Client: How does a binder grip a largely helical surface where charged and polar side chains are mixed with a few hydrophobic ones? My target is THO complex subunit 1, possibly just one domain of it.

Target sequence: MTGEQIESFAIRLGEQWKALAPYLEMKDSDIRQIELDSEDMKMRAKQLLVAWQDQEGAHATPENLITALNKAGLSDLAESLTNDTDSSS

Starting minibinder: SKRFIRVKRLRPGGYYFVVSPEAKDEVLRRLKEKGIEEKYYRIYEDSDGNYELYVNRKKQERVYRIMMEIARQ

Co-folded model of the target and the binder:
Amino acid sequence: MTGEQIESFAIRLGEQWKALAPYLEMKDSDIRQIELDSEDMKMRAKQLLVAWQDQEGAHATPENLITALNKAGLSDLAESLTNDTDSSS
Amino acid sequence: SKRFIRVKRLRPGGYYFVVSPEAKDEVLRRLKEKGIEEKYYRIYEDSDGNYELYVNRKKQERVYRIMMEIARQ
């Protein structure tokens, strides 16, 4: 995912970042660090997505994120991201 | 008896500390003495009775130096 895609989705993910984190294979230690580094839910969500991208490299795709969102029970967000990736931009 | 401080690596590019119960009070005292405000760290007890100390990334290098001073005593 691009930095702009991450930034845009981080805003929507917001406070749900912590529910998503286990399905991106983040450890409790990663979650604790994210919470300590900022109180802003957008920044926490961004840090989560950046950590996931660093972990997965080329496999950090919108499709894999959508899969994780559905597994986390965040299907409204998954559908929102699907619509964004299907759009002209 | 078995006072220790261990460094644990995080992704991306961070770390936290595991602190024995014997070292906990001195660690907290030294952080306060060195001006590290409580908002920059969190402490959790692990299942072994040790403590995991997480530090805001802005303060990690300073805290690392403090921990190494304590560990050398």
């Amino acid at each position: 995912m691009t930095g702009e895609q991450i930034e845009s989705f981080a805003i929507r993910l917001g406070e749900q970042w912590k529910a998503l984190a286990p399905y991106l294979e983040m450890k409790d230690s990663d979650i604790r660090q994210i919470e300590l580094d900022s109180e802003d839910m957008k920044m926490r969500a961004k840090q989560l997505l950046v950590a996931w991208q660093d972990q997965e490299g080329a496999h950090a795709t919108p499709e894999n994120l959508i899969t994780a969102l559905n597994k986390a029970g965040l299907s409204d967000l998954a559908e929102s991201l699907t619509n964004d990736t299907d759009s002209s931009s | 008896s078995k006072r220790f401080i261990r460094v644990k690596r995080l992704r991306p590019g961070g770390y936290y500390f595991v602190v024995s119960p014997e070292a906990k009070d001195e660690v907290l005292r030294r952080l306060k003495e060195k001006g590290i405000e409580e908002k920059y760290y969190r402490i959790y007890e692990d299942s072994d009775g040790n403590y995991e100390l997480y530090v805001n990334r802005k303060k990690q290098e300073r805290v690392y130096r403090i921990m190494m001073e304590i560990a050398r005593q």

Consultant: It has to repay the cost of displacing water, through close packing and well-placed polar partners. Every structure and binding effect we discuss is computed, not measured. Each candidate is built on and compared with the best design so far, the reference, initially your starting minibinder.

Client: Does the binder substitution Y44D sacrifice predicted binding strength?

Consultant: Yes, a great deal is predicted to be lost. Y44, on the binder's third strand, lies against target R32, and with aspartate no reliable complex emerges. An acid could in principle pair with arginine, so I infer that the broad aromatic surface matters more here.

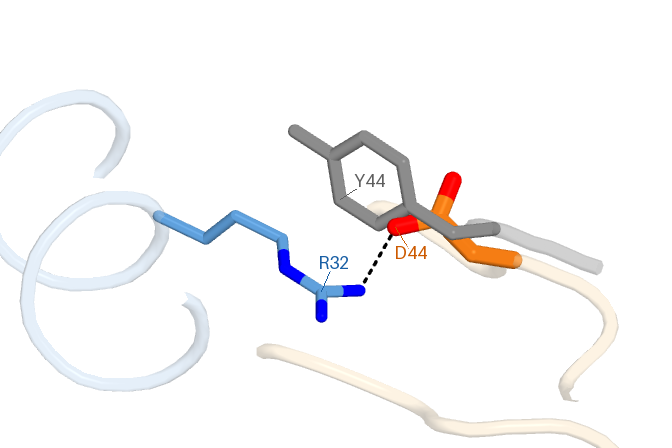
Y44D beside target R32, with the old side chain in gray, the new one in orange and the target in blue. Each close-up shows one of several predicted models, with close polar atoms joined by dashes; the text goes by what most predictions agree on, which may be fewer bonds.

Client: Does Y54F compromise modelled binding relative to the reference?

Consultant: Yes, modelled binding suffers. Y54, on the fourth strand, rests against target S29 and R32, whereas the candidate's placement is uncertain. Phenylalanine lacks only the hydroxyl, which suggests that group is useful, though no specific hydrogen bond explains why.

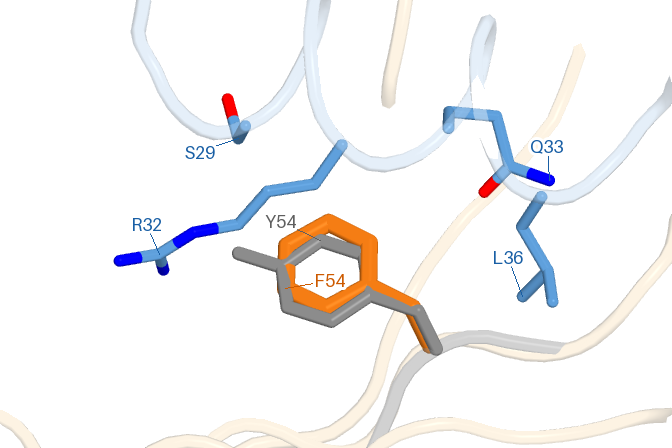
Y54F with target S29, R32, Q33 and L36.

Client: Could you check whether R57I is expected to give the target a stronger partner?

Consultant: No, a weaker one is expected. R57, in the binder's second helix, holds target D37 through packing, a salt bridge and a backbone hydrogen bond. Isoleucine cannot pair with that charge, which may be why no dependable binding mode appears.

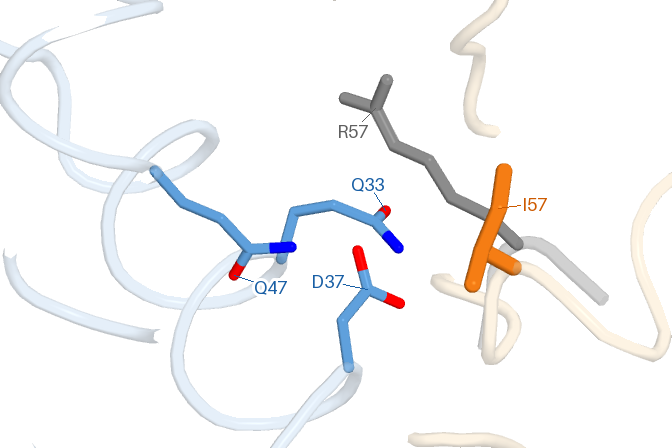
R57I with target Q33, D37 and Q47.

Client: For R57K+Q60T, which way does predicted binding move, if at all?

Consultant: Downward: predicted binding deteriorates. Lysine keeps the positive charge that faced target D37, while threonine may be too short to replace the hydrogen bond from binder Q60 to target Q33. The new contacts are uncertain, and neither substitution can be blamed alone.

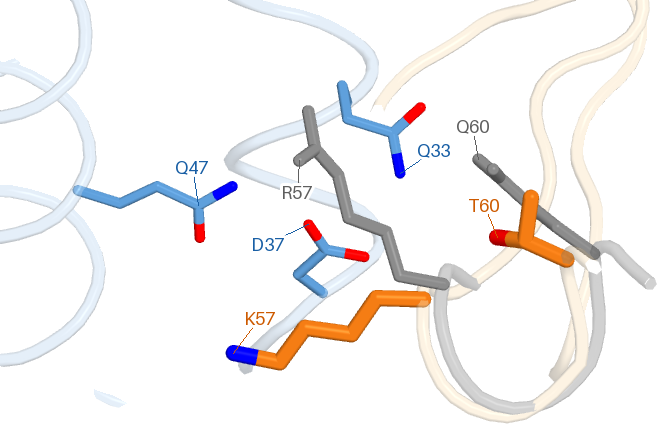
R57K+Q60T with target Q33, D37 and Q47.

Client: Is Y16S predicted to sacrifice binding strength?

Consultant: Yes, computed strength falls. Y16, on the second strand, leans on target S29. Serine probably cannot span the space the ring fills, and the candidate has no clear position on the target.

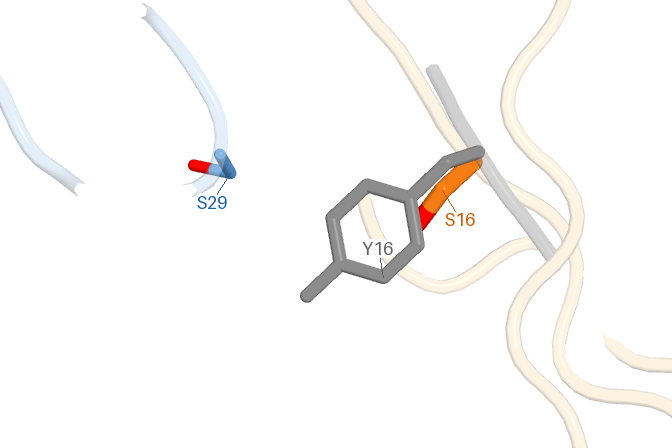
Y16S beside target S29.

Client: Does Y40N compromise binding in the predictions?

Consultant: No, it roughly matches the reference. Either residue at this loop position only grazes target L36, so little seems to depend on it. Elsewhere, binder N56 loses its hydrogen bond to the L36 backbone, without evident cost.

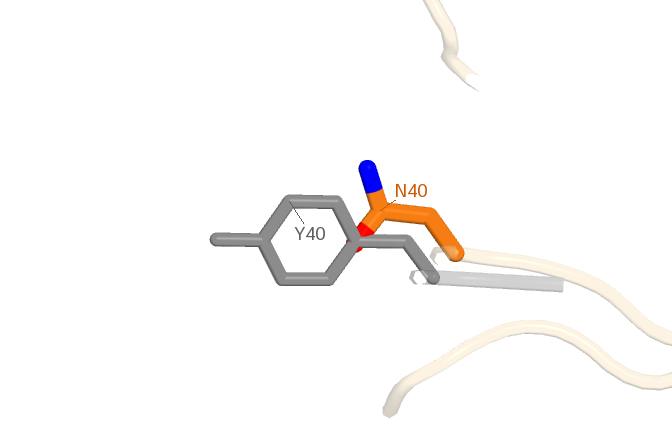
Y40N, with no target residue near enough to draw.

Client: Would Y41I give the target a stronger predicted partner?

Consultant: No, a roughly equivalent one is predicted, so the reference stays. On the third strand, tyrosine and isoleucine alike merely brush target L36, apparently at the margin of the interface.

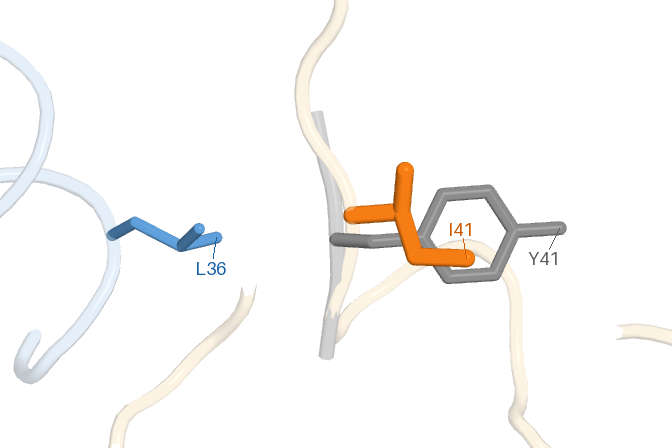
Y41I near target L36.

Client: For R11V, what is the direction of any change in computed binding?

Consultant: Downward: computed binding weakens. R11, in a binder loop, forms a salt bridge with target D54. Valine gives up that charge, perhaps without reaching anything in exchange, though the complex is too uncertain to tell.

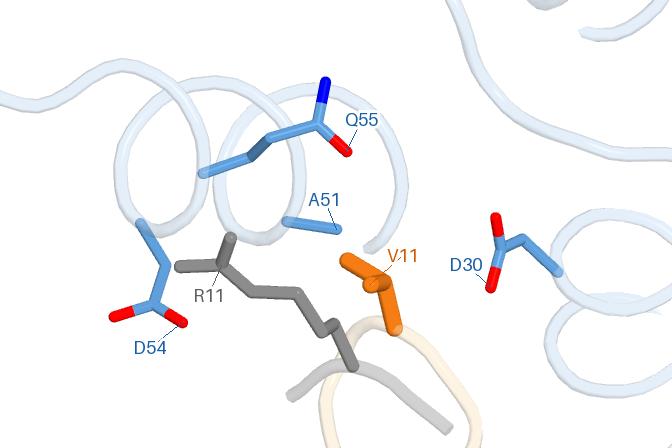
R11V with target D30, A51, D54 and Q55.

Client: Does R11I+R57K sacrifice modelled binding strength?

Consultant: No, modelled strength improves greatly, and this becomes the reference. I11 trades the salt bridge with target D54 for packing against target M26, D30 and Q55, plus a backbone hydrogen bond to D30. Binder P12 also gains contact with D30. K57 keeps the packing and backbone hydrogen bond to target D37 but loses the salt bridge. Isoleucine, one carbon larger than valine, may fill space that valine cannot, although this paired change cannot apportion the credit.

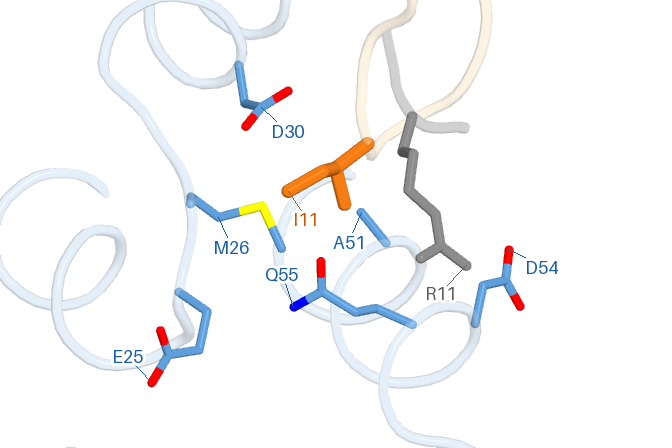
R11I with target E25, M26, D30, A51, D54 and Q55.

Client: Does I11Q compromise predicted binding relative to this new reference?

Consultant: Yes, the predicted loss is large. Glutamine only skims target D30, losing isoleucine's packing and backbone hydrogen bond, while binder P12 exchanges contact with D30 for target D54. Since K57 is unchanged, position 11 itself matters, probably through a close hydrophobic fit that a polar amide cannot reproduce.

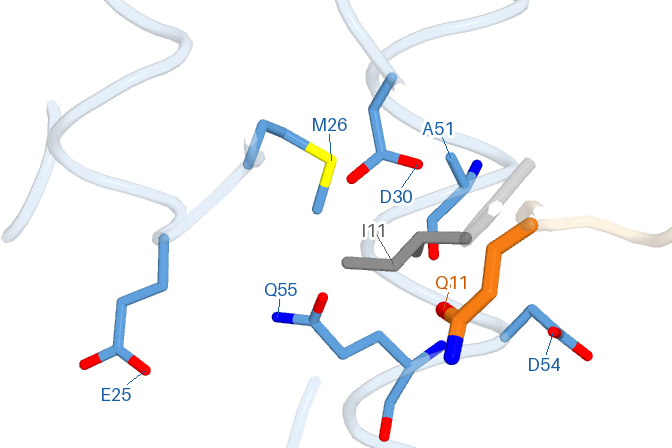
I11Q with target E25, M26, D30, A51, D54 and Q55.

Client: Could you check whether E52H makes a stronger partner in the predictions?

Consultant: No, a far weaker one is predicted. E52, on the fourth strand, forms a salt bridge with target R32, the arginine that binder Y44 and Y54 also touch. Histidine yields no trustworthy arrangement, plausibly because its mostly neutral ring cannot balance that charge.

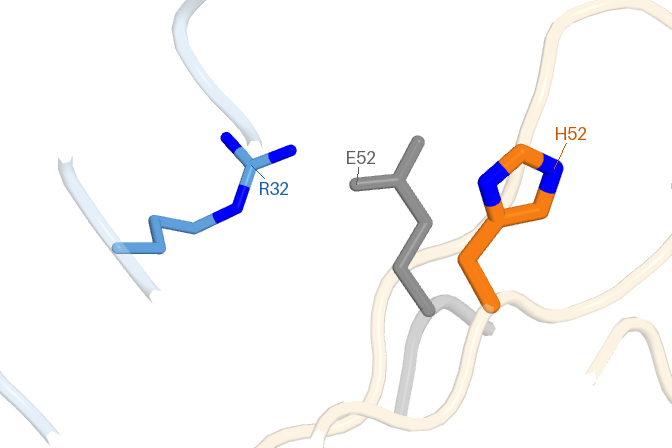
E52H beside target R32.

Client: For N56H, which way does modelled binding go, if it changes?

Consultant: Upward: modelled binding improves, and H56 is carried forward. In this loop, asparagine offers a hydrogen bond to the backbone of target L36. Histidine bonds to the backbone of target D37 instead and lies against both residues. Its ring seems to add contact surface while still serving as a polar partner.

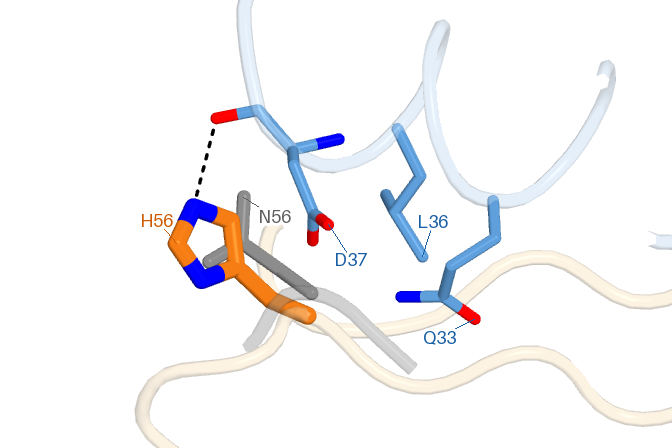
N56H with target Q33, L36 and D37.

Client: Is P12V expected to sacrifice binding strength?

Consultant: No, expected strength rises, and V12 joins the reference. By now, loop residue P12 touches target D30, Q33 and I34. Valine keeps those, reaches target A51 and makes a backbone hydrogen bond to D30, which binder L10 now touches too. Unlike proline, valine has a backbone NH to donate, so both bonding and hydrophobic packing may contribute.

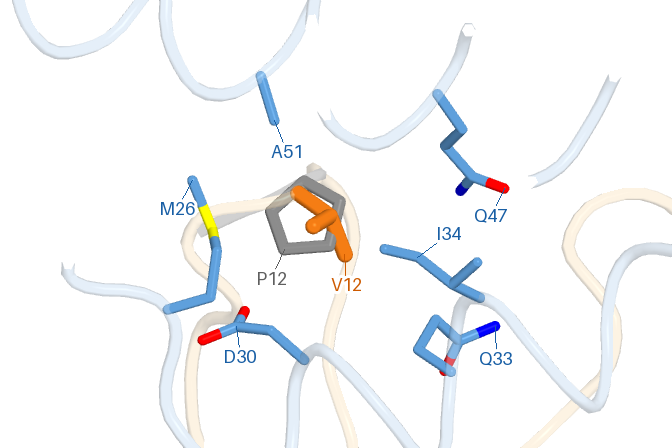
P12V with target M26, D30, Q33, I34, Q47 and A51.

Client: Does R42E compromise computed binding?

Consultant: No, it is computed to be about level, and the reference stays. Both side chains on the third strand rest against target L36. Tolerance of a charge reversal suggests that this contact relies on their carbon stems.

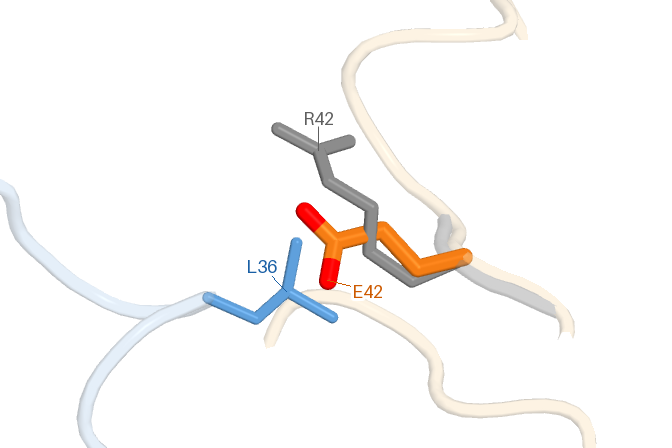
R42E beside target L36.

Client: Would L10M+V12S give the target a stronger modelled partner?

Consultant: No, the modelled partner is much weaker. M10, on the first strand, retains leucine's contacts with target S29, D30 and Q33. S12 keeps its hold on D30 and adds a hydrogen bond there, but loses target Q33, I34 and A51. Binder I11 also stops packing against D30, while binder Q60 gains a hydrogen bond to Q33. The added bonds apparently cannot repay the lost packing, though neither substitution is isolated.

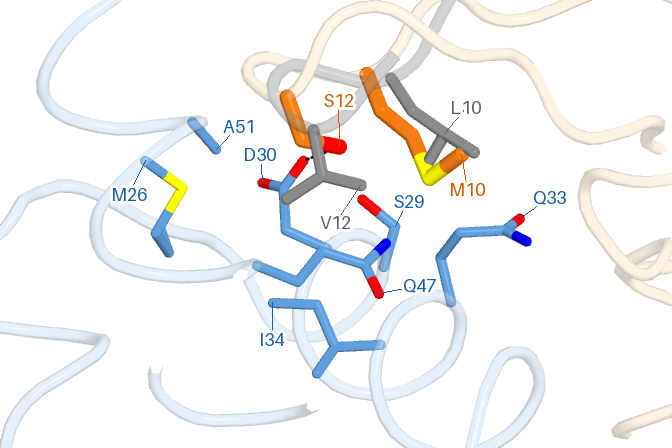
L10M+V12S with target M26, S29, D30, Q33, I34, Q47 and A51.

Client: For L10I, what is the direction of any predicted change?

Consultant: Downward: predicted binding deteriorates. Isoleucine still meets target D30 and Q33 but loses S29, and a hydrogen bond gained between binder Q60 and target Q33 does not rescue it. As the two side chains are isomers, the position of the branch is the likely cause.

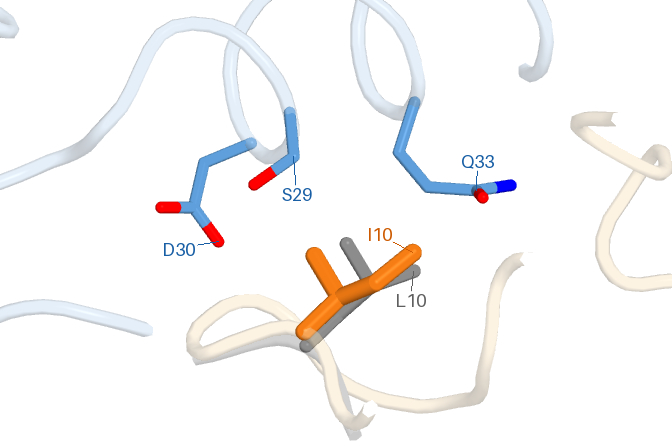
L10I with target S29, D30 and Q33.

Client: Does K39M sacrifice computed binding strength?

Consultant: No, computed strength is about preserved, and the reference is unchanged. Lysine and methionine in this loop both scarcely reach target L36, so the charge seems to matter little.

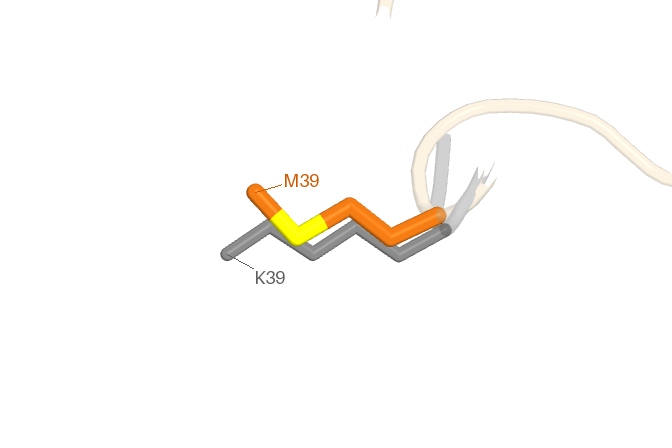
K39M, with no target residue near enough to draw.

Client: Which design comes out best overall?

Consultant: The one carrying R11I+P12V+N56H+R57K, which has a confidently modelled interface and is predicted to bind far better than the start.

Its sequence: SKRFIRVKRLIVGGYYFVVSPEAKDEVLRRLKEKGIEEKYYRIYEDSDGNYELYVHKKKQERVYRIMMEIARQ

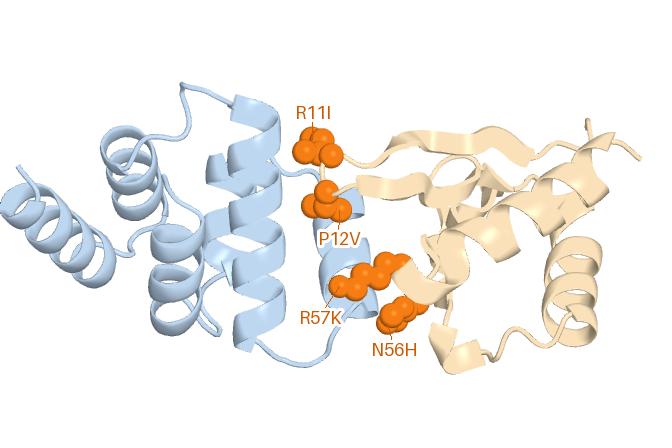
The whole final complex, with the target in pale blue, the binder in pale orange and side chains that differ from the start as orange spheres.

Client: So what does this target want from a binder?

Consultant: The predictions favor precisely shaped hydrophobic residues, L10, I11 and V12, over target M26, S29, D30, Q33, I34, A51 and Q55, with backbone hydrogen bonds to D30. Around target S29 and R32, they favor the binder tyrosines Y16, Y44 and Y54, hydroxyl included at 54, and an acid at 52 to pair with the arginine. Further along, binder V55 makes a backbone hydrogen bond to target Q33, H56 supplies a hydrogen-bonding ring against target L36 and D37, and a long, positive side chain at 57 appears to suit D37, even without a salt bridge.

Binder positions 39 to 42 tolerate the substitutions tried. The predictions argue against replacing Y16 or Y44 with small residues, removing the acid at 52, or putting a polar side chain in place of I11 and possibly V12. They also disfavor treating hydrophobic residues as interchangeable: isoleucine at 10 or 57 and valine at 11 each fall short of the residue they replace.